The target was an exosome protein from the TACK group, possibly a single domain of it.

Target sequence: MGNKTEVTIDVIIHATEDMVKFQETFEDVFLITPEEFSVQIVSGHYDNPISIMTTKIVKEQAMNFVNTITSMMSKEQMDVIISNLDSMIDNSTLYLRISKQDFVENKITFQEKNAIKIKIYTPIYSKKNTIKAFTDLLKKSI

Starting nanobody (VHH), numbered sequentially along the chain: DVQLQESGGGLVQAGGSLRLSCAASGSISSFPMMGWWRQAPGKEREFVARILRSGITELADSVKGRFTISIDSAENTLALQMNRLKPEDTAVYYCFAIISGRYWGQGTQVTVSS

Predicted structure:
């Protein structure tokens, strides 16, 4: 799993949010520097700029991210993911959504709205084996 | 409200060893992550090493093979064993922890003379 794992992170930052707080958390906790993100600014009709922070990390860095984020999850959160892997995996990719508000406070909370989008890809050909691989990965952090 | 206190810094000749310790006011074996960063004069801080609650460690490429990070549960301390020190390792070393926030120690000076 390790050296072929890829992680994509997408964060939409609204005008009322502080990009620096997200950058500091990514760097201090996950060792992803601001320079590793692509930032696209999109202006709305009412002068409300939206910043889209995107990065793709691979190999050892991707595995370090996975190990870090899972270490920050509670046992209850891990049990929820493991129980729902079949619905959270598509095309060898595990999809996670976590709270933006909690993230900048160094807390990992699953949240559908106002969330950081995380995609964890591993090139495994069957869904059964993909589910097993992610199950083993998540249990390793417990 | 977690307090971190580094110790073990000092002056050492190149090729020598130092062991840094970081004491914490809570049970460190339960912290999601602890680690070390360093900052040399006139440079940005740089990552040195970290240990996750799972026991998984990561070290910066510049210190792999020379430094070891560990937790001493009996002493409730994080340790950084630094061997074969080089002048390039001269910096203030900061203990770092993630709990429900980010916590930094005050730093300890390590100076490596040639």
């Amino acid at each position: 799993m390790g050296n072929k794992t890829e992680v994509t992170i997408d964060v939409i930052i609204h005008a009322t949010e502080d990009m620096v707080k997200f950058q500091e958390t990514f760097e201090d906790v996950f060792l992803i520097t601001p320079e590793e993100f692509s930032v696209q600014i999109v202006s709305g009709h009412y002068d409300n700029p939206i910043s889209i922070m995107t990065t793709k990390i691979v190999k050892e860095q991707a595995m370090n991210f996975v190990n870090t984020i899972t270490s920050m999850m509670s046992k209850e959160q891990m049990d929820v993911i493991i129980s729902n892997l079949d619905s959270m995996i598509d095309n060898s990719t595990l999809y996670l959504r976590i709270s933006k508000q909690d993230f900048v406070e160094n807390k990992i909370t699953f949240q559908e709205k106002n969330a950081i989008k995380i995609k964890i890809y591993t090139p495994i050909y069957s869904k059964k084996n993909t589910i097993k691989a992610f199950t083993d990965l998540l249990k390793k952090s417990i | 409200d977690v307090q971190l206190q580094e110790s073990g810094g000092g002056l050492v000749q190149a090729g020598g060893s130092l062991r840094l310790s970081c004491a914490a006011s809570g049970s460190i074996s339960s912290f999601p992550m602890m680690g070390w960063w360093r900052q040399a004069p006139g440079k940005e801080r740089e990552f040195v090493a970290r240990i996750l609650r799972s026991g998984i460690t990561e070290l910066a490429d510049s210190v792999k093979g020379r430094f070891t990070i560990s937790i001493d549960s009996a002493e409730n301390t994080l340790a950084l064993q630094m061997n074969r020190l080089k002048p390039e390792d001269t910096a203030v070393y900061y203990c770092f922890a993630i709990i429900s926030g980010r916590y930094w120690g005050q730093g300890t000076q390590v100076t490596v003379s040639s």

Every structure and binding effect described here was predicted by computation rather than measured.

The first candidate, R102S, was a large step backward from the starting design in predicted binding. In the nanobody's CDR3, R102 had formed a salt bridge with target D28, hydrogen-bonded to T25 and the E24 backbone, and lain against N106. With serine, the binder could not be reliably placed on the target. A short, neutral side chain presumably could neither reach this acidic patch nor complement its charge.

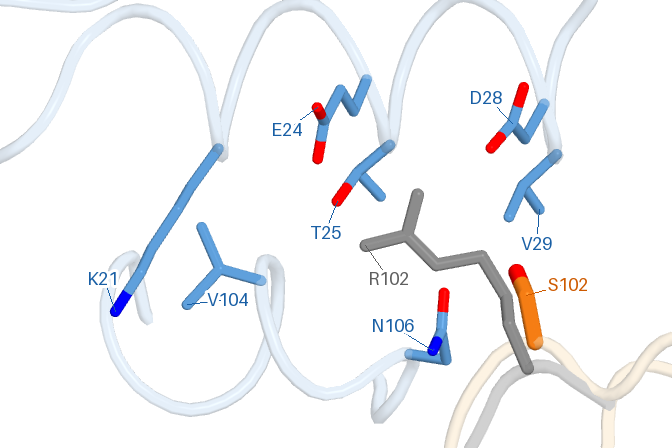
R102S laid onto the earlier pose near target E24, T25, D28 and N106, with the old side chain gray, the new one orange and target residues blue. In every panel, a dashed line is a polar contact in that particular model; the discussion ignores those that don't recur across predictions.

With G101N, the nanobody was predicted to bind much less readily. G101 in CDR3 had only grazed target E105 and N106, yet asparagine left the complex without a dependable model. Such light contacts did not explain the loss, although the loop may have needed the backbone freedom of glycine.

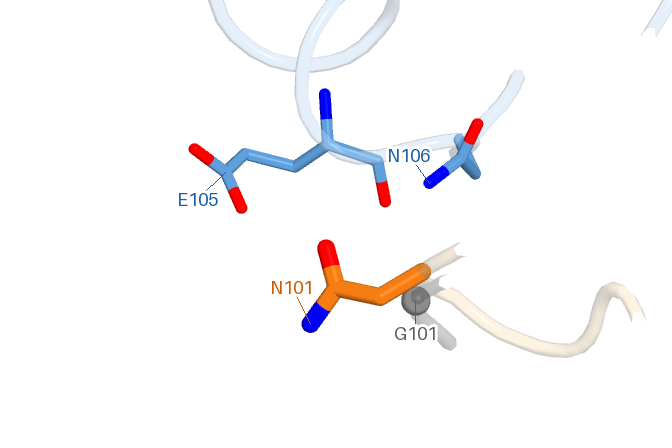
G101N laid onto the earlier pose beside target E105 and N106.

The R102F variant, also built from the starting design, was modelled as a far weaker binder and had no convincing placement. Phenylalanine offered bulk but could not reproduce arginine's salt bridge to target D28 or its hydrogen bonds. Together with the serine result, this suggested that charge mattered more than size.

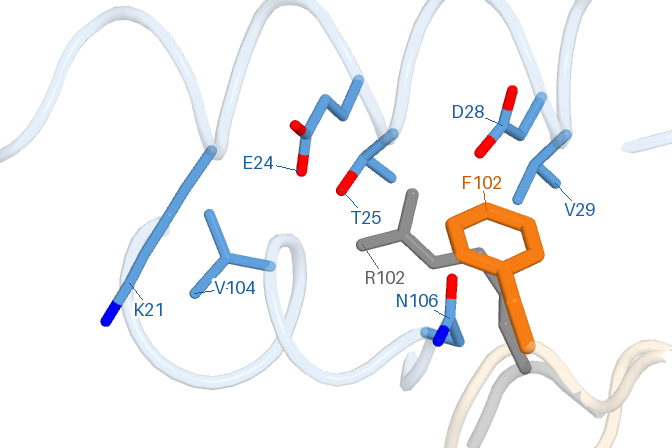
R102F laid onto the earlier pose near target E24, T25, D28 and N106.

The predicted effect of M33L in CDR1 was favorable. Methionine had rested against target V29, whereas leucine only brushed V29 and T68, and binder R102 lost its packing against target D28 while keeping the salt bridge. These contacts did not account for the gain, though the more compact, less flexible leucine may have fitted better. This candidate became the working design.

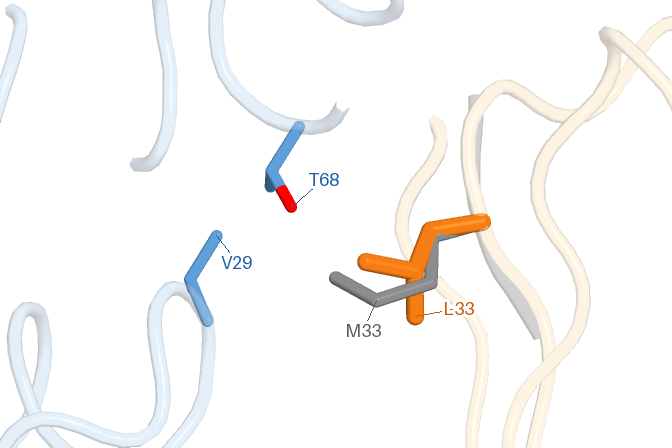
M33L beside target V29 and T68.

Relative to the working design, R50S caused predicted binding to deteriorate sharply. R50 in CDR2 had hydrogen-bonded to target T68 and the V29 backbone while lying against L31. The serine variant gave no reliable complex, probably because it lacked arginine's combination of length and hydrogen-bond donors.

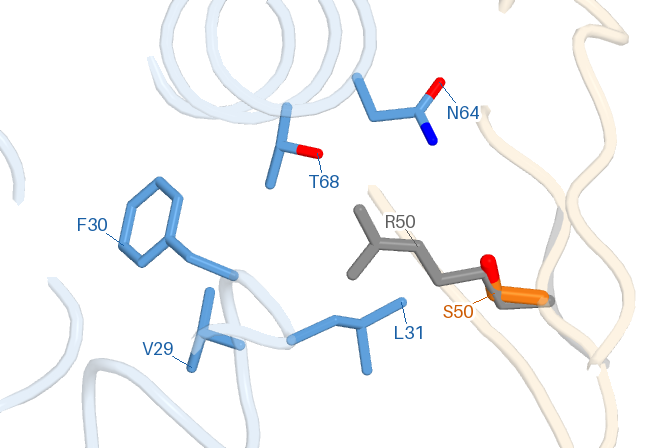
R50S laid onto the earlier pose near target V29, L31 and T68.

In terms of predicted binding, I98P was a step backward. I98 in CDR3 had contacted target N106, but the variant docked differently, with P98 against the helical target residues N67 and T68. Proline restricts the backbone and may have reshaped the loop, so the new contacts reflected a different arrangement of the complex.

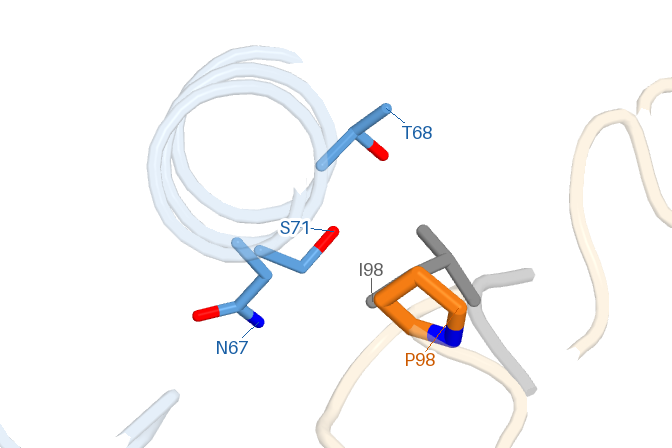
I98P near target N67, T68 and S71, with the old binder laid onto the new pose.

Carrying R50Q, the nanobody was expected to bind far less readily, and its position on the target was uncertain. Glutamine is longer than serine and can donate hydrogen bonds, but it is still shorter than arginine and uncharged. Polarity alone appeared insufficient to bridge target T68 and the V29 backbone.

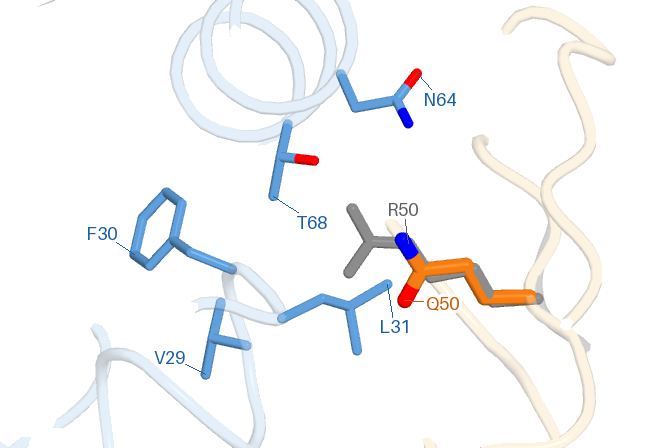
R50Q laid onto the earlier pose near target V29, L31 and T68.

The S100G variant was predicted to be a stronger binder than the working design. S100 in CDR3 had lain at the fringe of target E105, and glycine made similarly faint contact with E105 and N106. Binder R102 regained its packing against target D28, while binder I98 lost contact with target N106. The benefit was probably indirect, with glycine allowing the loop to settle differently. The working design now carried M33L and S100G.

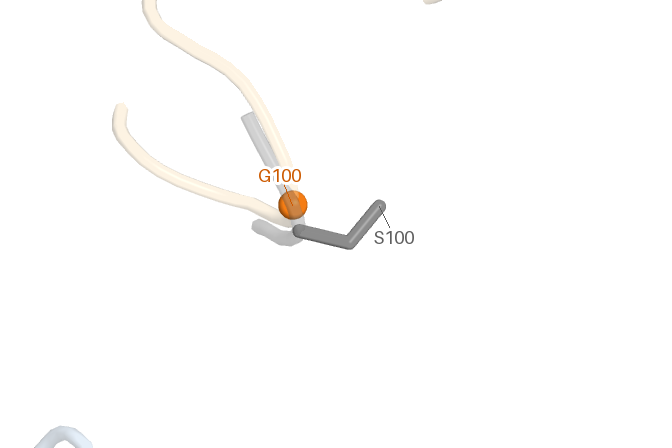
S100G, with no target residue close enough to be drawn.

The computed effect of G101R was strongly unfavorable. Glycine had grazed target N106, whereas arginine lay loosely by N67 in a shifted complex. The contacts of binder P32 with target M72 and binder S54 with target S141 disappeared, as did the hydrogen bond from binder R102 to the target E24 backbone. As with asparagine, adding a side chain may have disturbed a loop shape that depended on glycine.

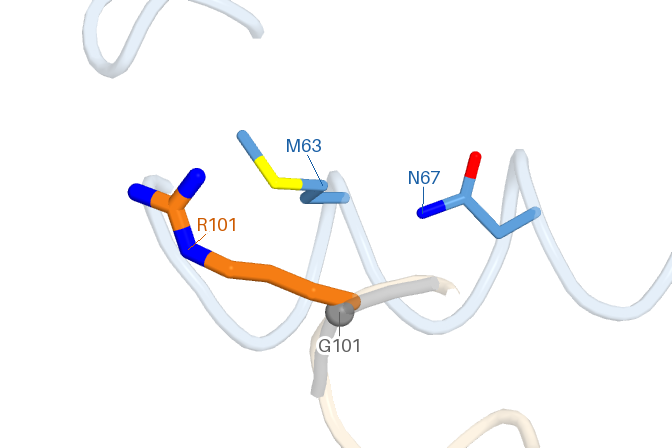
G101R near target M63 and N67, with the old binder laid onto the new pose.

With G101Y, predicted binding also deteriorated, though less severely. Tyrosine, like glycine, made only marginal contact with target N106, and binder D61 came close to the similarly charged target E60. The ring added little at the interface. Since amide, basic and aromatic replacements had all fared worse, glycine itself seemed to be what this position needed.

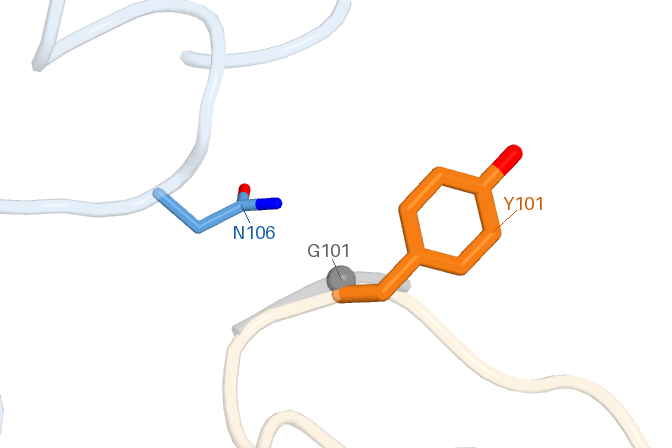
G101Y beside target N106.

I56M was neither a gain nor a loss in predicted binding. I56 in CDR2 had rested on target N67, and methionine kept that contact while extending to K140. The site apparently accepted either nonpolar side chain, with no evident benefit from the longer reach. The working design kept isoleucine.

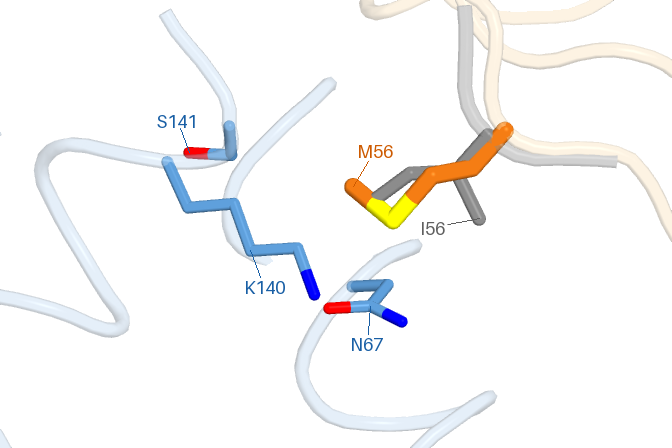
I56M near target N67, K140 and S141.

With I98L, the nanobody was predicted to bind about as before. In the working design I98 lay against target V29, and leucine contacted V29, M72 and N106. Unlike proline, leucine presumably preserved both the loop shape and the aliphatic character of the site. Its broader contact brought no advantage, and it was not retained.

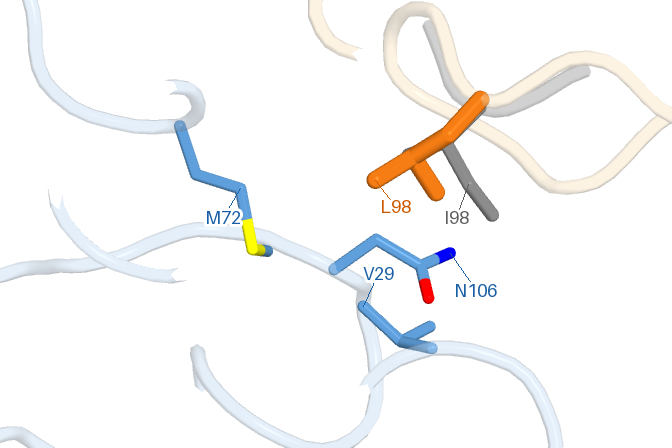
I98L near target V29, M72 and N106.

The P32D variant, altered in CDR1, was modelled as a stronger binder than the working design. Proline had contacted target M72 and made a backbone hydrogen bond to S71, while aspartate kept only the M72 contact. Binder I98 regained target N106, but binder R102 lost its hydrogen bond to the target E24 backbone, and binder D61 approached the like charge of target E60. These mixed changes did not explain the improvement, though removing proline may have relaxed the loop. P32D joined M33L and S100G in the working design.

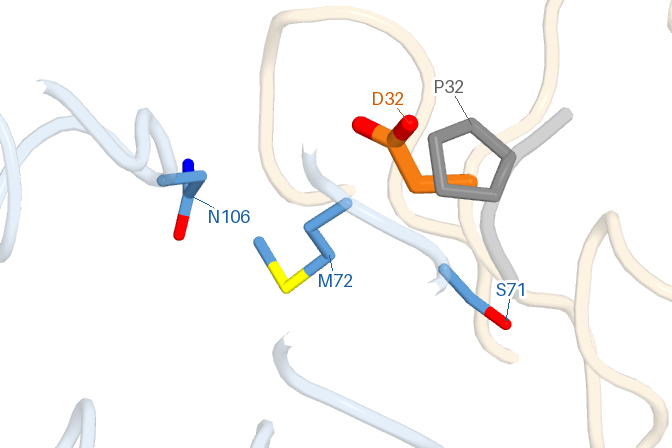
P32D near target S71, M72 and N106.

The predicted effect of L33F was unfavorable. Leucine had lightly touched target V29 and T68, while phenylalanine pressed more fully against V29. Methionine had done the same and had also fared worse than leucine, suggesting that this position suited a compact side chain better than closer contact.

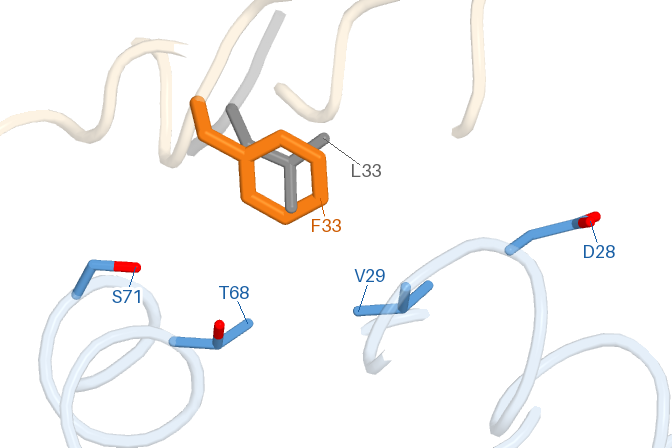
L33F near target D28, V29, T68 and S71.

After F96H, predicted binding remained essentially unchanged. At the base of CDR3, histidine lay against target D28 as phenylalanine had. Hydrogen bonds appeared between the binder G100 backbone and target N106, and between binder R102 and the target V104 backbone, without a net benefit. Either flat ring seemed adequate, and F96 was kept.

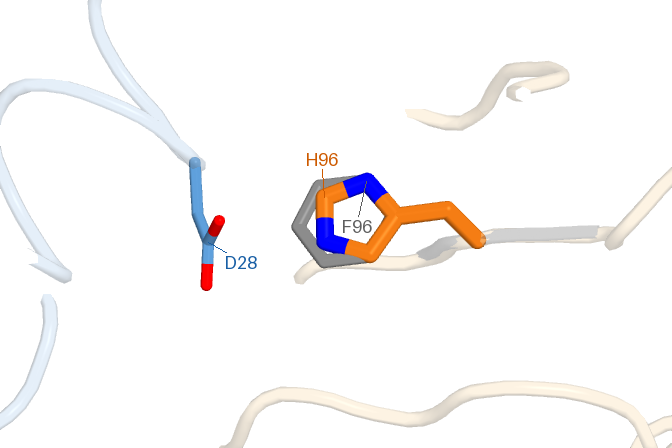
F96H beside target D28.

R102K was neither an improvement nor a setback in predicted binding. Arginine's hydrogen bonds to target T25 and N106 were lost, but lysine kept the D28 salt bridge and still lay against N106. Binder D32 also gained a backbone hydrogen bond to target S71. Set beside the serine and phenylalanine results, this pointed to a long, positively charged side chain as the main requirement. The working design retained arginine.

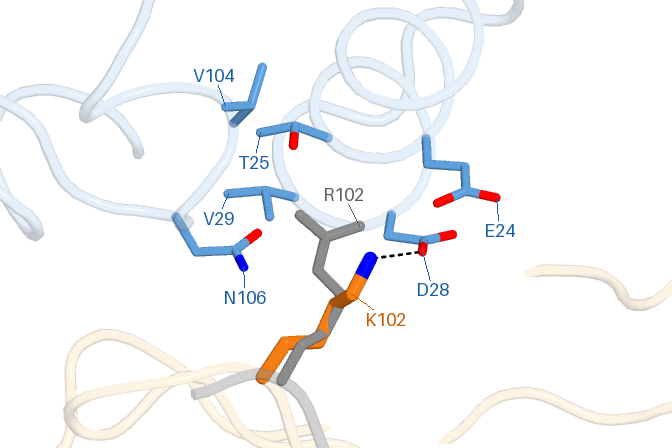
R102K near target T25, D28 and N106.

With R53Y, the nanobody was expected to bind much less readily. R53 in CDR2 had hydrogen-bonded to the backbone of target S71 and M73, where a helix gives way to a loop. The variant kept only a bond from its own backbone to S71. Arginine is well suited to exposed carbonyls at a helix end, and the rigid aromatic ring apparently could not take over that role.

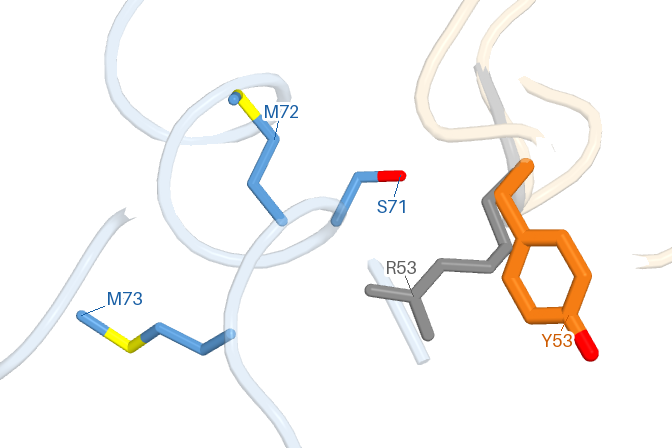
R53Y near target S71, M72 and M73.

The R53P variant was also predicted to be weaker than the working design, by a smaller margin. Proline cannot donate hydrogen bonds and merely grazed target S71, while binder R102 gained a bond to the target V104 backbone. Loss of arginine's bonds to target S71 and M73 plausibly hurt both variants, but the contacts did not show why tyrosine cost more.

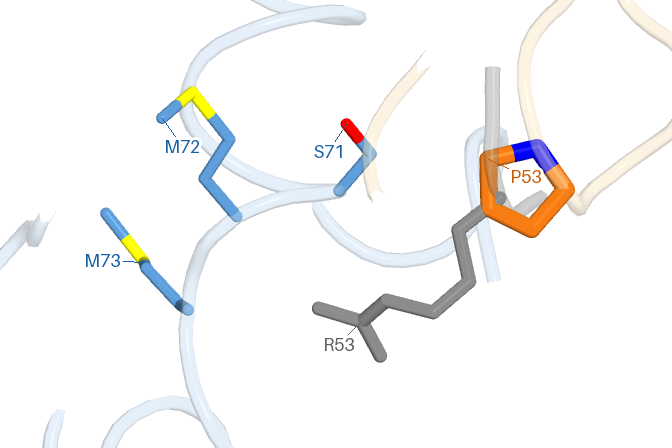
R53P near target S71, M72 and M73.

The best design overall carried P32D, M33L and S100G. Its modelled interface was confident, and its predicted binding was far better than that of the starting nanobody.

Final sequence: DVQLQESGGGLVQAGGSLRLSCAASGSISSFDLMGWWRQAPGKEREFVARILRSGITELADSVKGRFTISIDSAENTLALQMNRLKPEDTAVYYCFAIIGGRYWGQGTQVTVSS

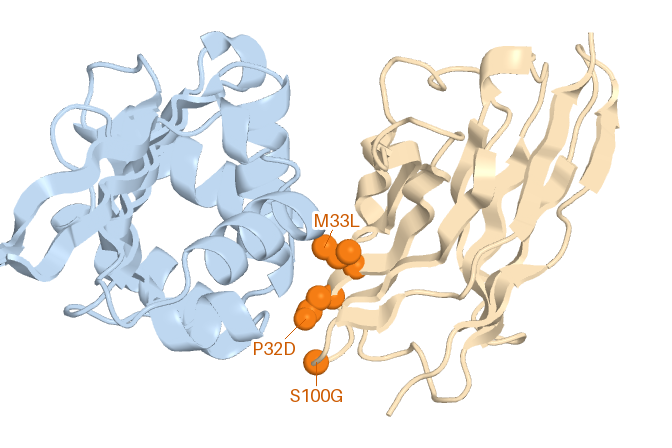
The final complex, with the target pale blue, the binder pale orange and the side chains that differ from the start as orange spheres.

Against this target, the predictions favored long, basic side chains at the main anchoring positions: arginine at binder position 50 for target T68 and the V29 backbone, arginine at 53 for the target S71 and M73 backbone, and arginine or lysine at 102 for target D28. Framework residues also contributed in the model, although none was varied. Binder W37 and F47 covered target L31, and binder R45 and K64 formed salt bridges with target D28 and E60, respectively.

Around these anchors, the predictions favored aspartate over proline at binder position 32, compact leucine at 33, and glycine at 100 and 101. They tolerated isoleucine or methionine at 56, phenylalanine or histidine at 96, and isoleucine or leucine at 98, where added contacts brought no gain. They argued against neutral replacements at 50, 53 or 102, phenylalanine at 33, proline at 98, and adding a side chain at 101.